A nanobody against a YqcC family protein

A tryptophan in one helix marked the site on this target, a YqcC family protein from Cellvibrionaceae. Around it lay nonpolar side chains, two arginines and the loops approached by the binder, a nanobody. Nothing here was measured: structures and effects alike were predicted.

Target: MNKQRAAIAVLLFKLETELRELQLWQNQPPSKEALASTQPFCLDTLELHQWLQFVFIKRISQLLDSGGALPNRCDITPYAEEYWPSSDSSFESLLSCLRQLDAAFVDNG

Starting nanobody: QVQLQESGGGLVQTGGSLRLSCKASGRTAGVFLMAWSRQAPGKQREFVASISVEEGYTYYSGSVKGRFTVSRDNAKETVYLQMNDLKPEDSAVYYCAASGSFFPTRKLSDYDYWGRGTQVTVSS

In silico complex, binder last:
Amino acid sequence: MNKQRAAIAVLLFKLETELRELQLWQNQPPSKEALASTQPFCLDTLELHQWLQFVFIKRISQLLDSGGALPNRCDITPYAEEYWPSSDSSFESLLSCLRQLDAAFVDNG
Amino acid sequence: QVQLQESGGGLVQTGGSLRLSCKASGRTAGVFLMAWSRQAPGKQREFVASISVEEGYTYYSGSVKGRFTVSRDNAKETVYLQMNDLKPEDSAVYYCAASGSFFPTRKLSDYDYWGRGTQVTVSS
Repeated sequence: MNKQRAAIAVLLFKLETELRELQLWQNQPPSKEALASTQPFCLDTLELHQWLQFVFIKRISQLLDSGGALPNRCDITPYAEEYWPSSDSSFESLLSCLRQLDAAFVDNG
Repeated sequence: QVQLQESGGGLVQTGGSLRLSCKASGRTAGVFLMAWSRQAPGKQREFVASISVEEGYTYYSGSVKGRFTVSRDNAKETVYLQMNDLKPEDSAVYYCAASGSFFPTRKLSDYDYWGRGTQVTVSS
């Protein structure tokens, strides 16, 4: 596992931890219909924290486990900063984690 | 590293339909998004529609929403743009694009690979 992959794995664990501390990690997955949405970004049927748990973390973890190619860019932070306003300091640690994840994917060889 | 080849362009009457295809080849494992854009003479290239390769999530510009449908084949090698109820304003060169970005984007600068384009002309 190279440095980029190791860093992303650590940040995915941190992201899960941040979501759990905010009570945003859920045991029940969204409906199959919500996850199969053909509308823009699934984000018409999912809250952002659900997308992070059931789409983003799931998919990136699968790629890390399989040795598959990783995205070269995620850019979650701009959307997340509109979704969770910076005026609410309770989300600052989560937003910091997302900034680090976005940066980690941009690490190219 | 990724080659994109569009096809299906042509001349069509107002109200008609066309289906564009874009075949991706090369190192496609790093492609997470594919999109269509278009450029009319004298105008800037604009986003039309996108699809996430693995999940199939789609996004449309307001000018084409409800008339155009982006889809992909079962092998995830080819992306289609079904264009219905075509208008003269839809006349443009249509370009296929691909990105390694996981999060959906309408920003054309986030697309790393581009095809040569296919001309669509809608007659009045």

Numbering is sequential along each chain, not by an antibody scheme. The nanobody's CDR1 loop met the target near Leu63, CDR2 lay along Thr38 to Cys42, and CDR3 reached Trp51 and Arg73. All replacements were in the binder, and each variant was compared with the parent sequence, the best design up to then.

(1) With Tyr57Phe, Ser101Arg, Phe102His and Phe103Ser, predicted binding suffered greatly. No reliable complex emerged. The binder's Phe102 and Phe103 had both rested against target Trp51, and Tyr57 had hydrogen-bonded to the target's Leu35 backbone. Polar replacements probably suited the tryptophan's surroundings poorly, although no single change could be blamed.

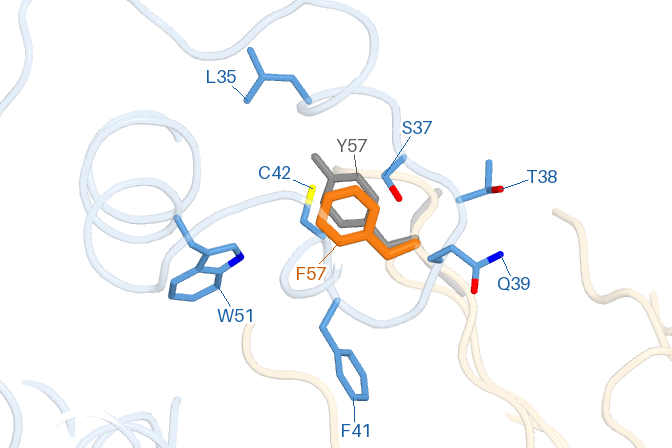
Tyr57Phe, overlaid on the earlier pose near target Leu35, Cys42 and Trp51, with the old side chain gray, the new orange and target residues blue. Each close-up shows one of several predicted models, with close polar atoms joined by dashes; the text follows the consensus of the predictions, so the two can differ.

(2) If Gly100Arg were made, binding would probably be unchanged. Binder residue 100 held target Asn72 through a hydrogen bond between backbones, which needed no side chain. Arginine kept this bond and added packing against Asn72, to no evident benefit.

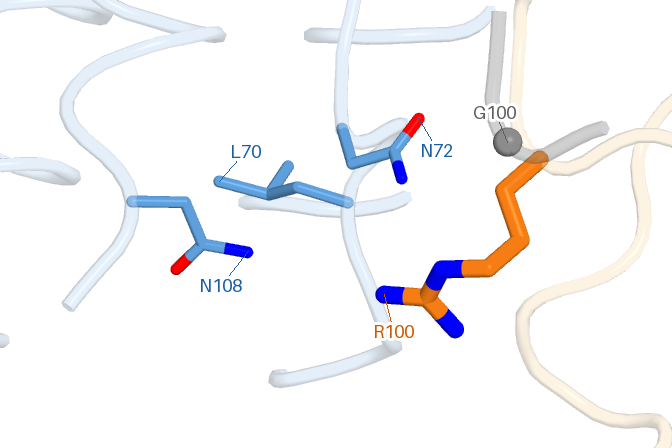
Gly100Arg with target Leu70 and Asn72.

(3) It seemed that Phe32Ile left predicted affinity far lower. The CDR1 phenylalanine had covered target Leu63, Leu70 and Pro71, whereas the variant could not be placed with confidence. Isoleucine is also hydrophobic, so the ring's reach and flat face were probably what mattered.

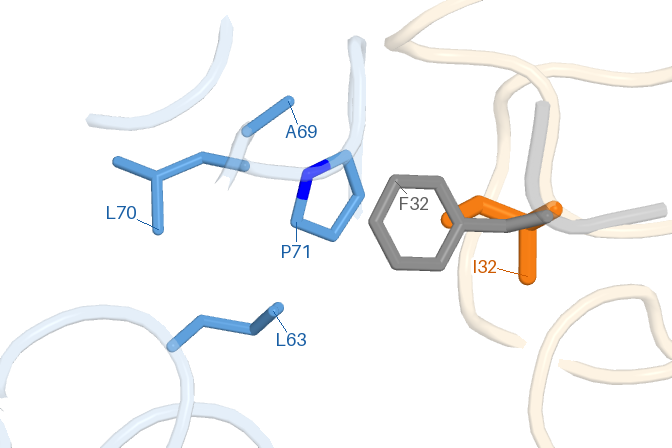
Phe32Ile with target Leu63, Ala69, Leu70 and Pro71.

(4) The CDR3 replacements Asp110Tyr and Tyr111Arg weakened predicted binding. The binder's Asp110 had lain against target Arg73, though also near the like-charged Asp75. Tyrosine made no lasting contact, nor did either residue at 111. Exchanging an acid for a base elsewhere in the loop may have been unfavorable near Arg73.

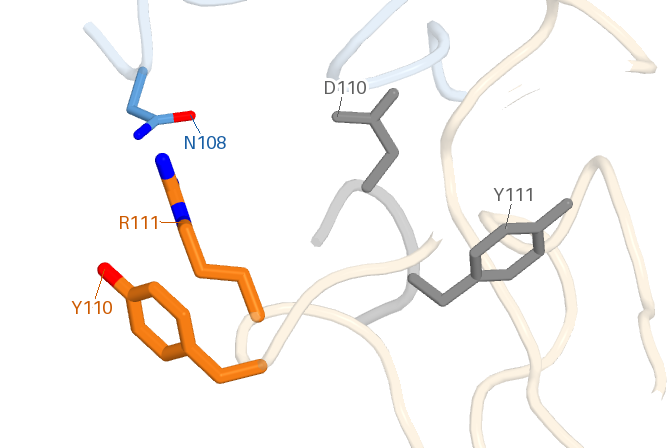
Asp110Tyr and Tyr111Arg near target Asn108, with the old binder overlaid on the new pose.

(5) As for Pro104Lys with Asp110Tyr, modelled binding fell sharply, and no dependable pose remained. The binder's Pro104 had touched target Phe41. A flexible, charged lysine may have lost both that nonpolar contact and proline's restraint on the loop, compounding the loss of the acid.

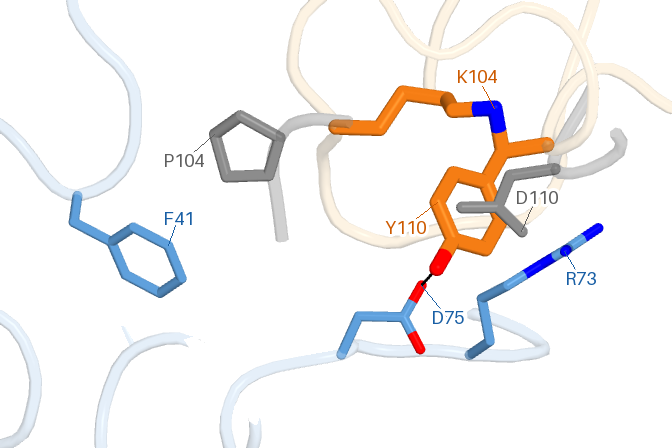
Asp110Tyr and Pro104Lys with target Phe41, Arg73 and Asp75.

(6) Were Ser101Thr and Asp112Gly made together, binding would probably be greatly improved. Thr101 still lay against target Arg73 and gained a backbone hydrogen bond to Asn72, while Gly112 gave up a marginal contact with that asparagine. The binder's Phe103 reached target Pro40, and its Phe102 left Arg59. This variant became the parent sequence.

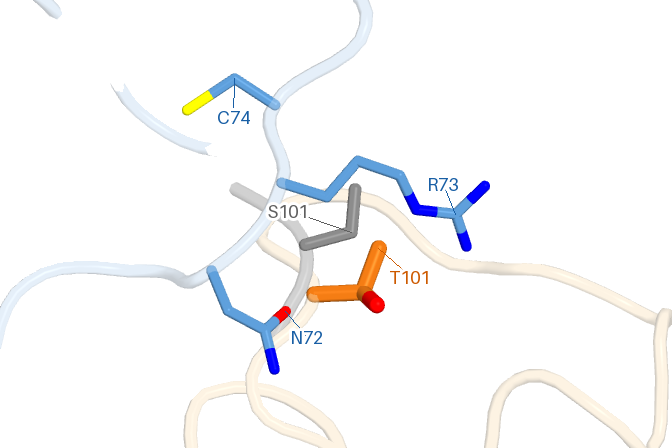
Ser101Thr with target Asn72, Arg73 and Cys74.

(7) The reversal Thr101Ser appeared to leave predicted affinity where it was. Serine kept the bond to target Asn72 but lost the packing on Arg73. The preceding gain therefore seemed to belong to Asp112Gly, perhaps through loop flexibility or reduced charge, since the glycine made no lasting contact. Thr101 was retained.

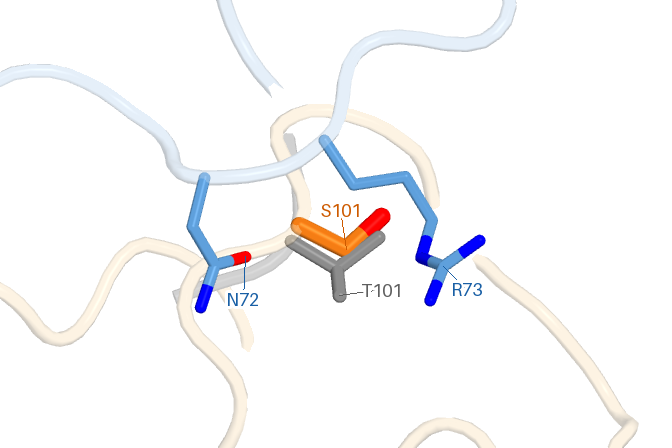
Thr101Ser with target Asn72 and Arg73.

(8) Val53Trp in CDR2, together with Thr101Ser, weakened computed binding. Ser101 lacked the bond to target Asn72, although the binder's Phe102 gained target Phe56 and Arg59. As serine alone had been neutral, suspicion fell on the bulky tryptophan. Neither residue at 53 engaged the target, so any harm was presumably indirect.

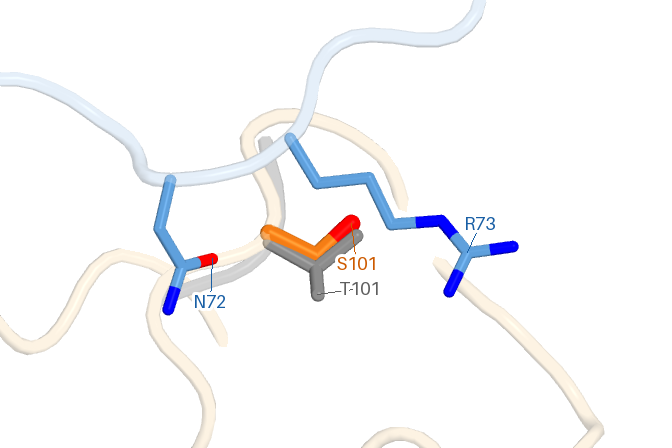
Thr101Ser beside target Asn72 and Arg73.

(9) With Gly30Ala, Phe32Tyr, Pro104Thr and Asp110Tyr, predicted binding suffered heavily, and the complex became uncertain. In the parent sequence, Asp110 formed a salt bridge with target Arg73, which tyrosine could not supply. Tyr32 also brought a hydroxyl toward the nonpolar patch at target Leu63. Either may have contributed, as may the other two replacements.

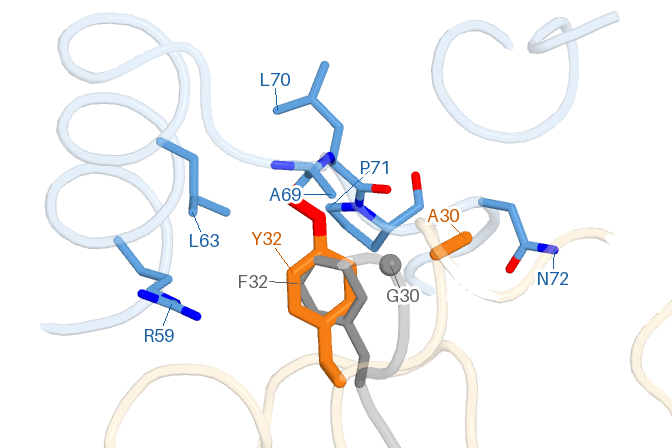
Phe32Tyr and Gly30Ala with target Leu63, Ala69, Leu70 and Pro71.

(10) If Glu54Gln, Gly56Trp, Thr58Val and Thr105Leu were made, binding would probably be severely compromised. No trustworthy pose was found. The binder's Glu54 had lain against target Arg59, Gly56 had grazed Thr38, and Thr58 had paired with the Thr38 backbone. Tryptophan may have crowded this close approach, while glutamine removed a complementary charge.

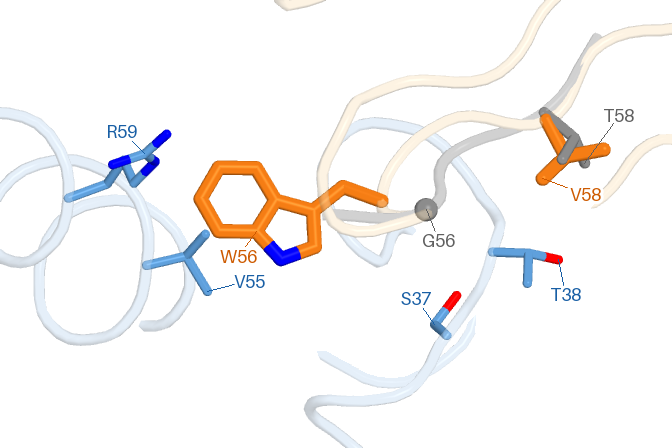
Gly56Trp and Thr58Val, overlaid on the earlier pose near target Ser37, Thr38 and Arg59.

(11) Tyr57Glu, Phe102Leu, Thr105Glu and Asp110Pro seemed to leave predicted affinity much lower, with no convincing complex. The binder's Tyr57 had spanned target Thr38, Gln39, Pro40 and Cys42 and hydrogen-bonded to Trp51, while its Phe102 had packed against Trp51, Pro71 and Cys74. Both rings and the salt bridge went at once, so their costs could not be separated.

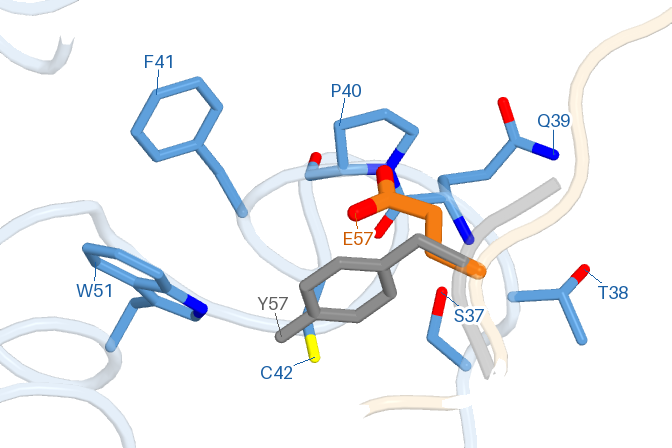
Tyr57Glu, overlaid on the earlier pose near target Thr38, Pro40, Cys42 and Trp51.

(12) The CDR3 replacement Phe103Leu strengthened predicted binding. Leucine kept target Phe41 and Trp51 but relinquished Pro40 and Cys74, while the binder's Phe102 gained target Phe56 and Arg59. A smaller hydrophobic residue may have let the neighboring ring settle better. This variant became the parent sequence.

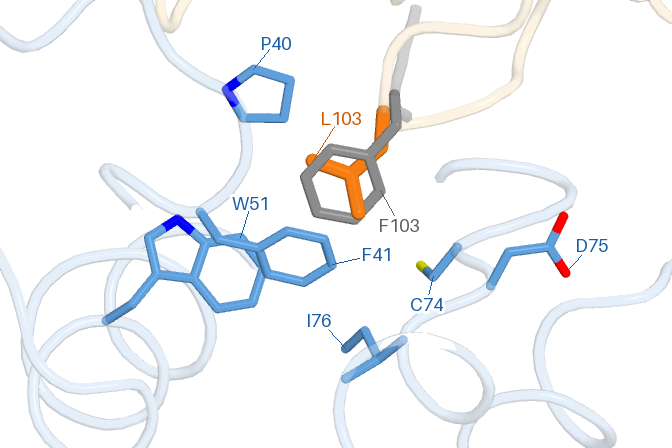
Phe103Leu with target Pro40, Phe41, Trp51 and Cys74.

(13) In the case of Ala29Arg, Glu55Gly, Tyr57His and Pro104Phe, modelled binding suffered greatly. Gly55 lost the glutamate's salt bridge to target Arg59. His57 bonded to the target's Ser37 backbone and still touched Thr38, but lacked tyrosine's wider packing and its bond to Trp51. Contacts at binder positions 29 and 104 persisted, making the CDR2 losses the likelier cause.

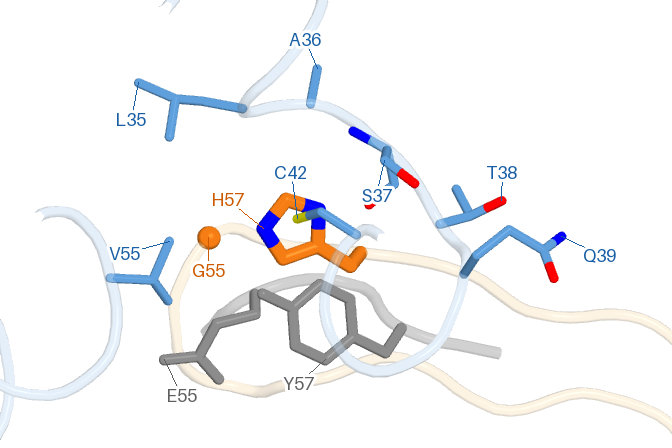
Tyr57His and Glu55Gly with target Ser37, Thr38, Gln39 and Cys42.

(14) Were Thr101Ser and Thr105Ser made, binding would probably be unaffected. Each removed only a methyl group. Binder residue 101 still lay against target Arg73, and residue 105 still had no lasting partner. The parent sequence stood.

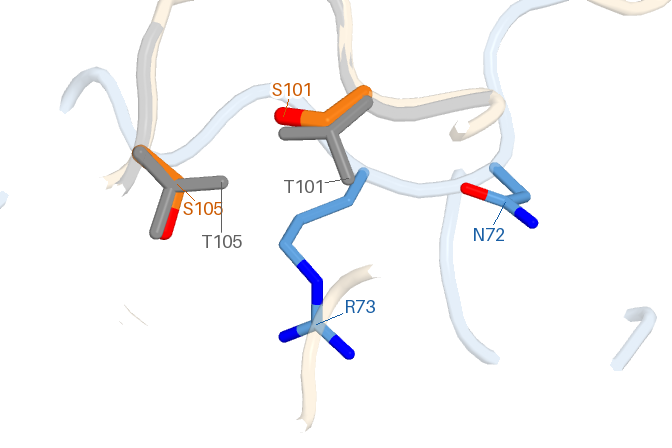
Thr101Ser and Thr105Ser with target Asn72 and Arg73.

(15) It appeared that Gly30Leu, Leu33Thr, Thr101Ser and Thr105Ser left predicted affinity higher. The two serines had been neutral, which pointed to the CDR1 pair, yet Leu30 only grazed target Ala69 and Thr33 made no stable contact. The binder may have reseated: its Tyr59 gained target Pro40 and its Phe102 gained Ile60, while its Leu103 left Trp51 and its Pro104 left Pro40. All four replacements were carried forward.

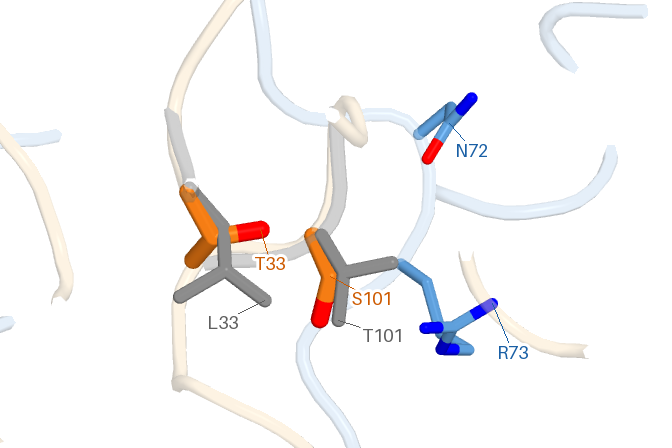
Thr101Ser and Leu33Thr with target Asn72 and Arg73.

(16) The CDR3 replacement Asp110Glu left predicted binding essentially as it was. The longer acid lost the salt bridge to target Arg73 and lay near target Asp75. These contacts did not explain the neutral result, which suggested that the bridge itself was dispensable. Aspartate was retained.

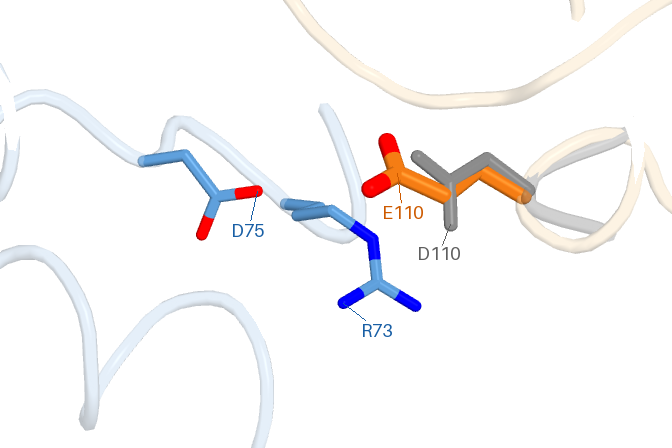
Asp110Glu with target Arg73 and Asp75.

(17) With Gly100Leu and Ser101Ala, computed binding was about the same. Leucine preserved the backbone bond to target Asn72 and added packing there, while alanine lay against Arg73 as serine had. The hydroxyl seemed unnecessary, and the parent sequence stood.

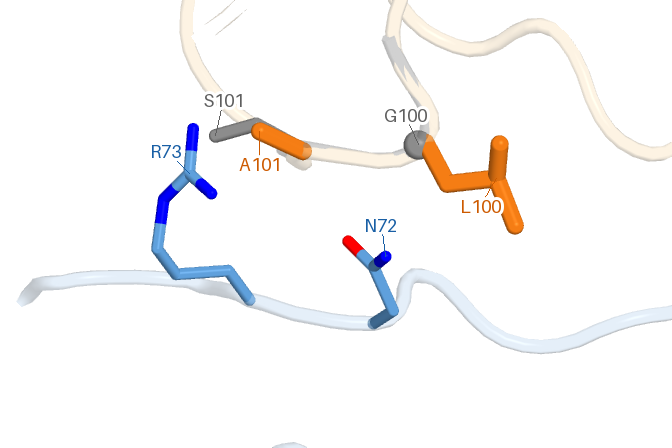
Gly100Leu and Ser101Ala with target Asn72 and Arg73.

The best design was variant 15, which differed from the start by Gly30Leu, Leu33Thr, Phe103Leu, Thr105Ser and Asp112Gly. Its interface was modelled with confidence, and it was predicted to bind far better than the starting nanobody.

Final nanobody: QVQLQESGGGLVQTGGSLRLSCKASGRTALVFTMAWSRQAPGKQREFVASISVEEGYTYYSGSVKGRFTVSRDNAKETVYLQMNDLKPEDSAVYYCAASGSFLPSRKLSDYGYWGRGTQVTVSS

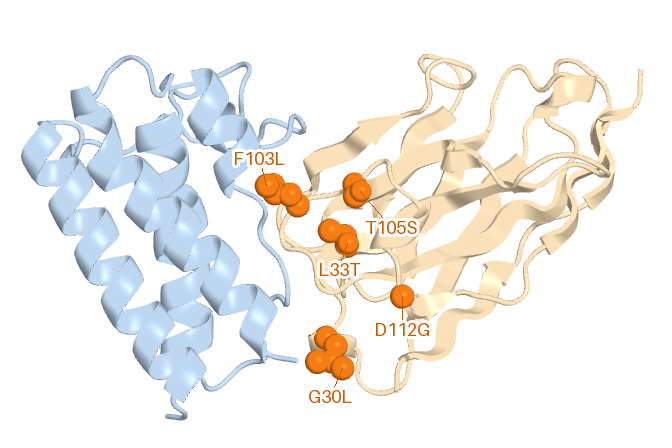
The final complex, with the target pale blue, the binder pale orange and side chains differing from the start as orange spheres.

The predictions favored three aromatic anchors on the binder: Phe32 over target Leu63, Leu70 and Pro71; Tyr57 along the target's Thr38 loop, bonded to Trp51; and Phe102 among target Trp51, Phe56, Ile60 and Pro71. Only Phe32 was tested alone. Beside target Phe41, leucine was preferred to phenylalanine at binder position 103.

Backbone bonds from binder residues 58, 100 and 102 held target Thr38, Asn72 and Arg73, respectively. Binder position 100 tolerated large side chains, and 101 accepted serine, threonine or alanine. Acids at binder positions 54, 55 and 110 complemented the target's arginines, although their individual worth remained uncertain. Away from direct contact, the predictions favored Gly112 and the pairing of Leu30 with Thr33. They argued against replacing the anchor rings and, less directly, against bulk at binder positions 53 and 56 or the loss of Pro104 or the acid at 110.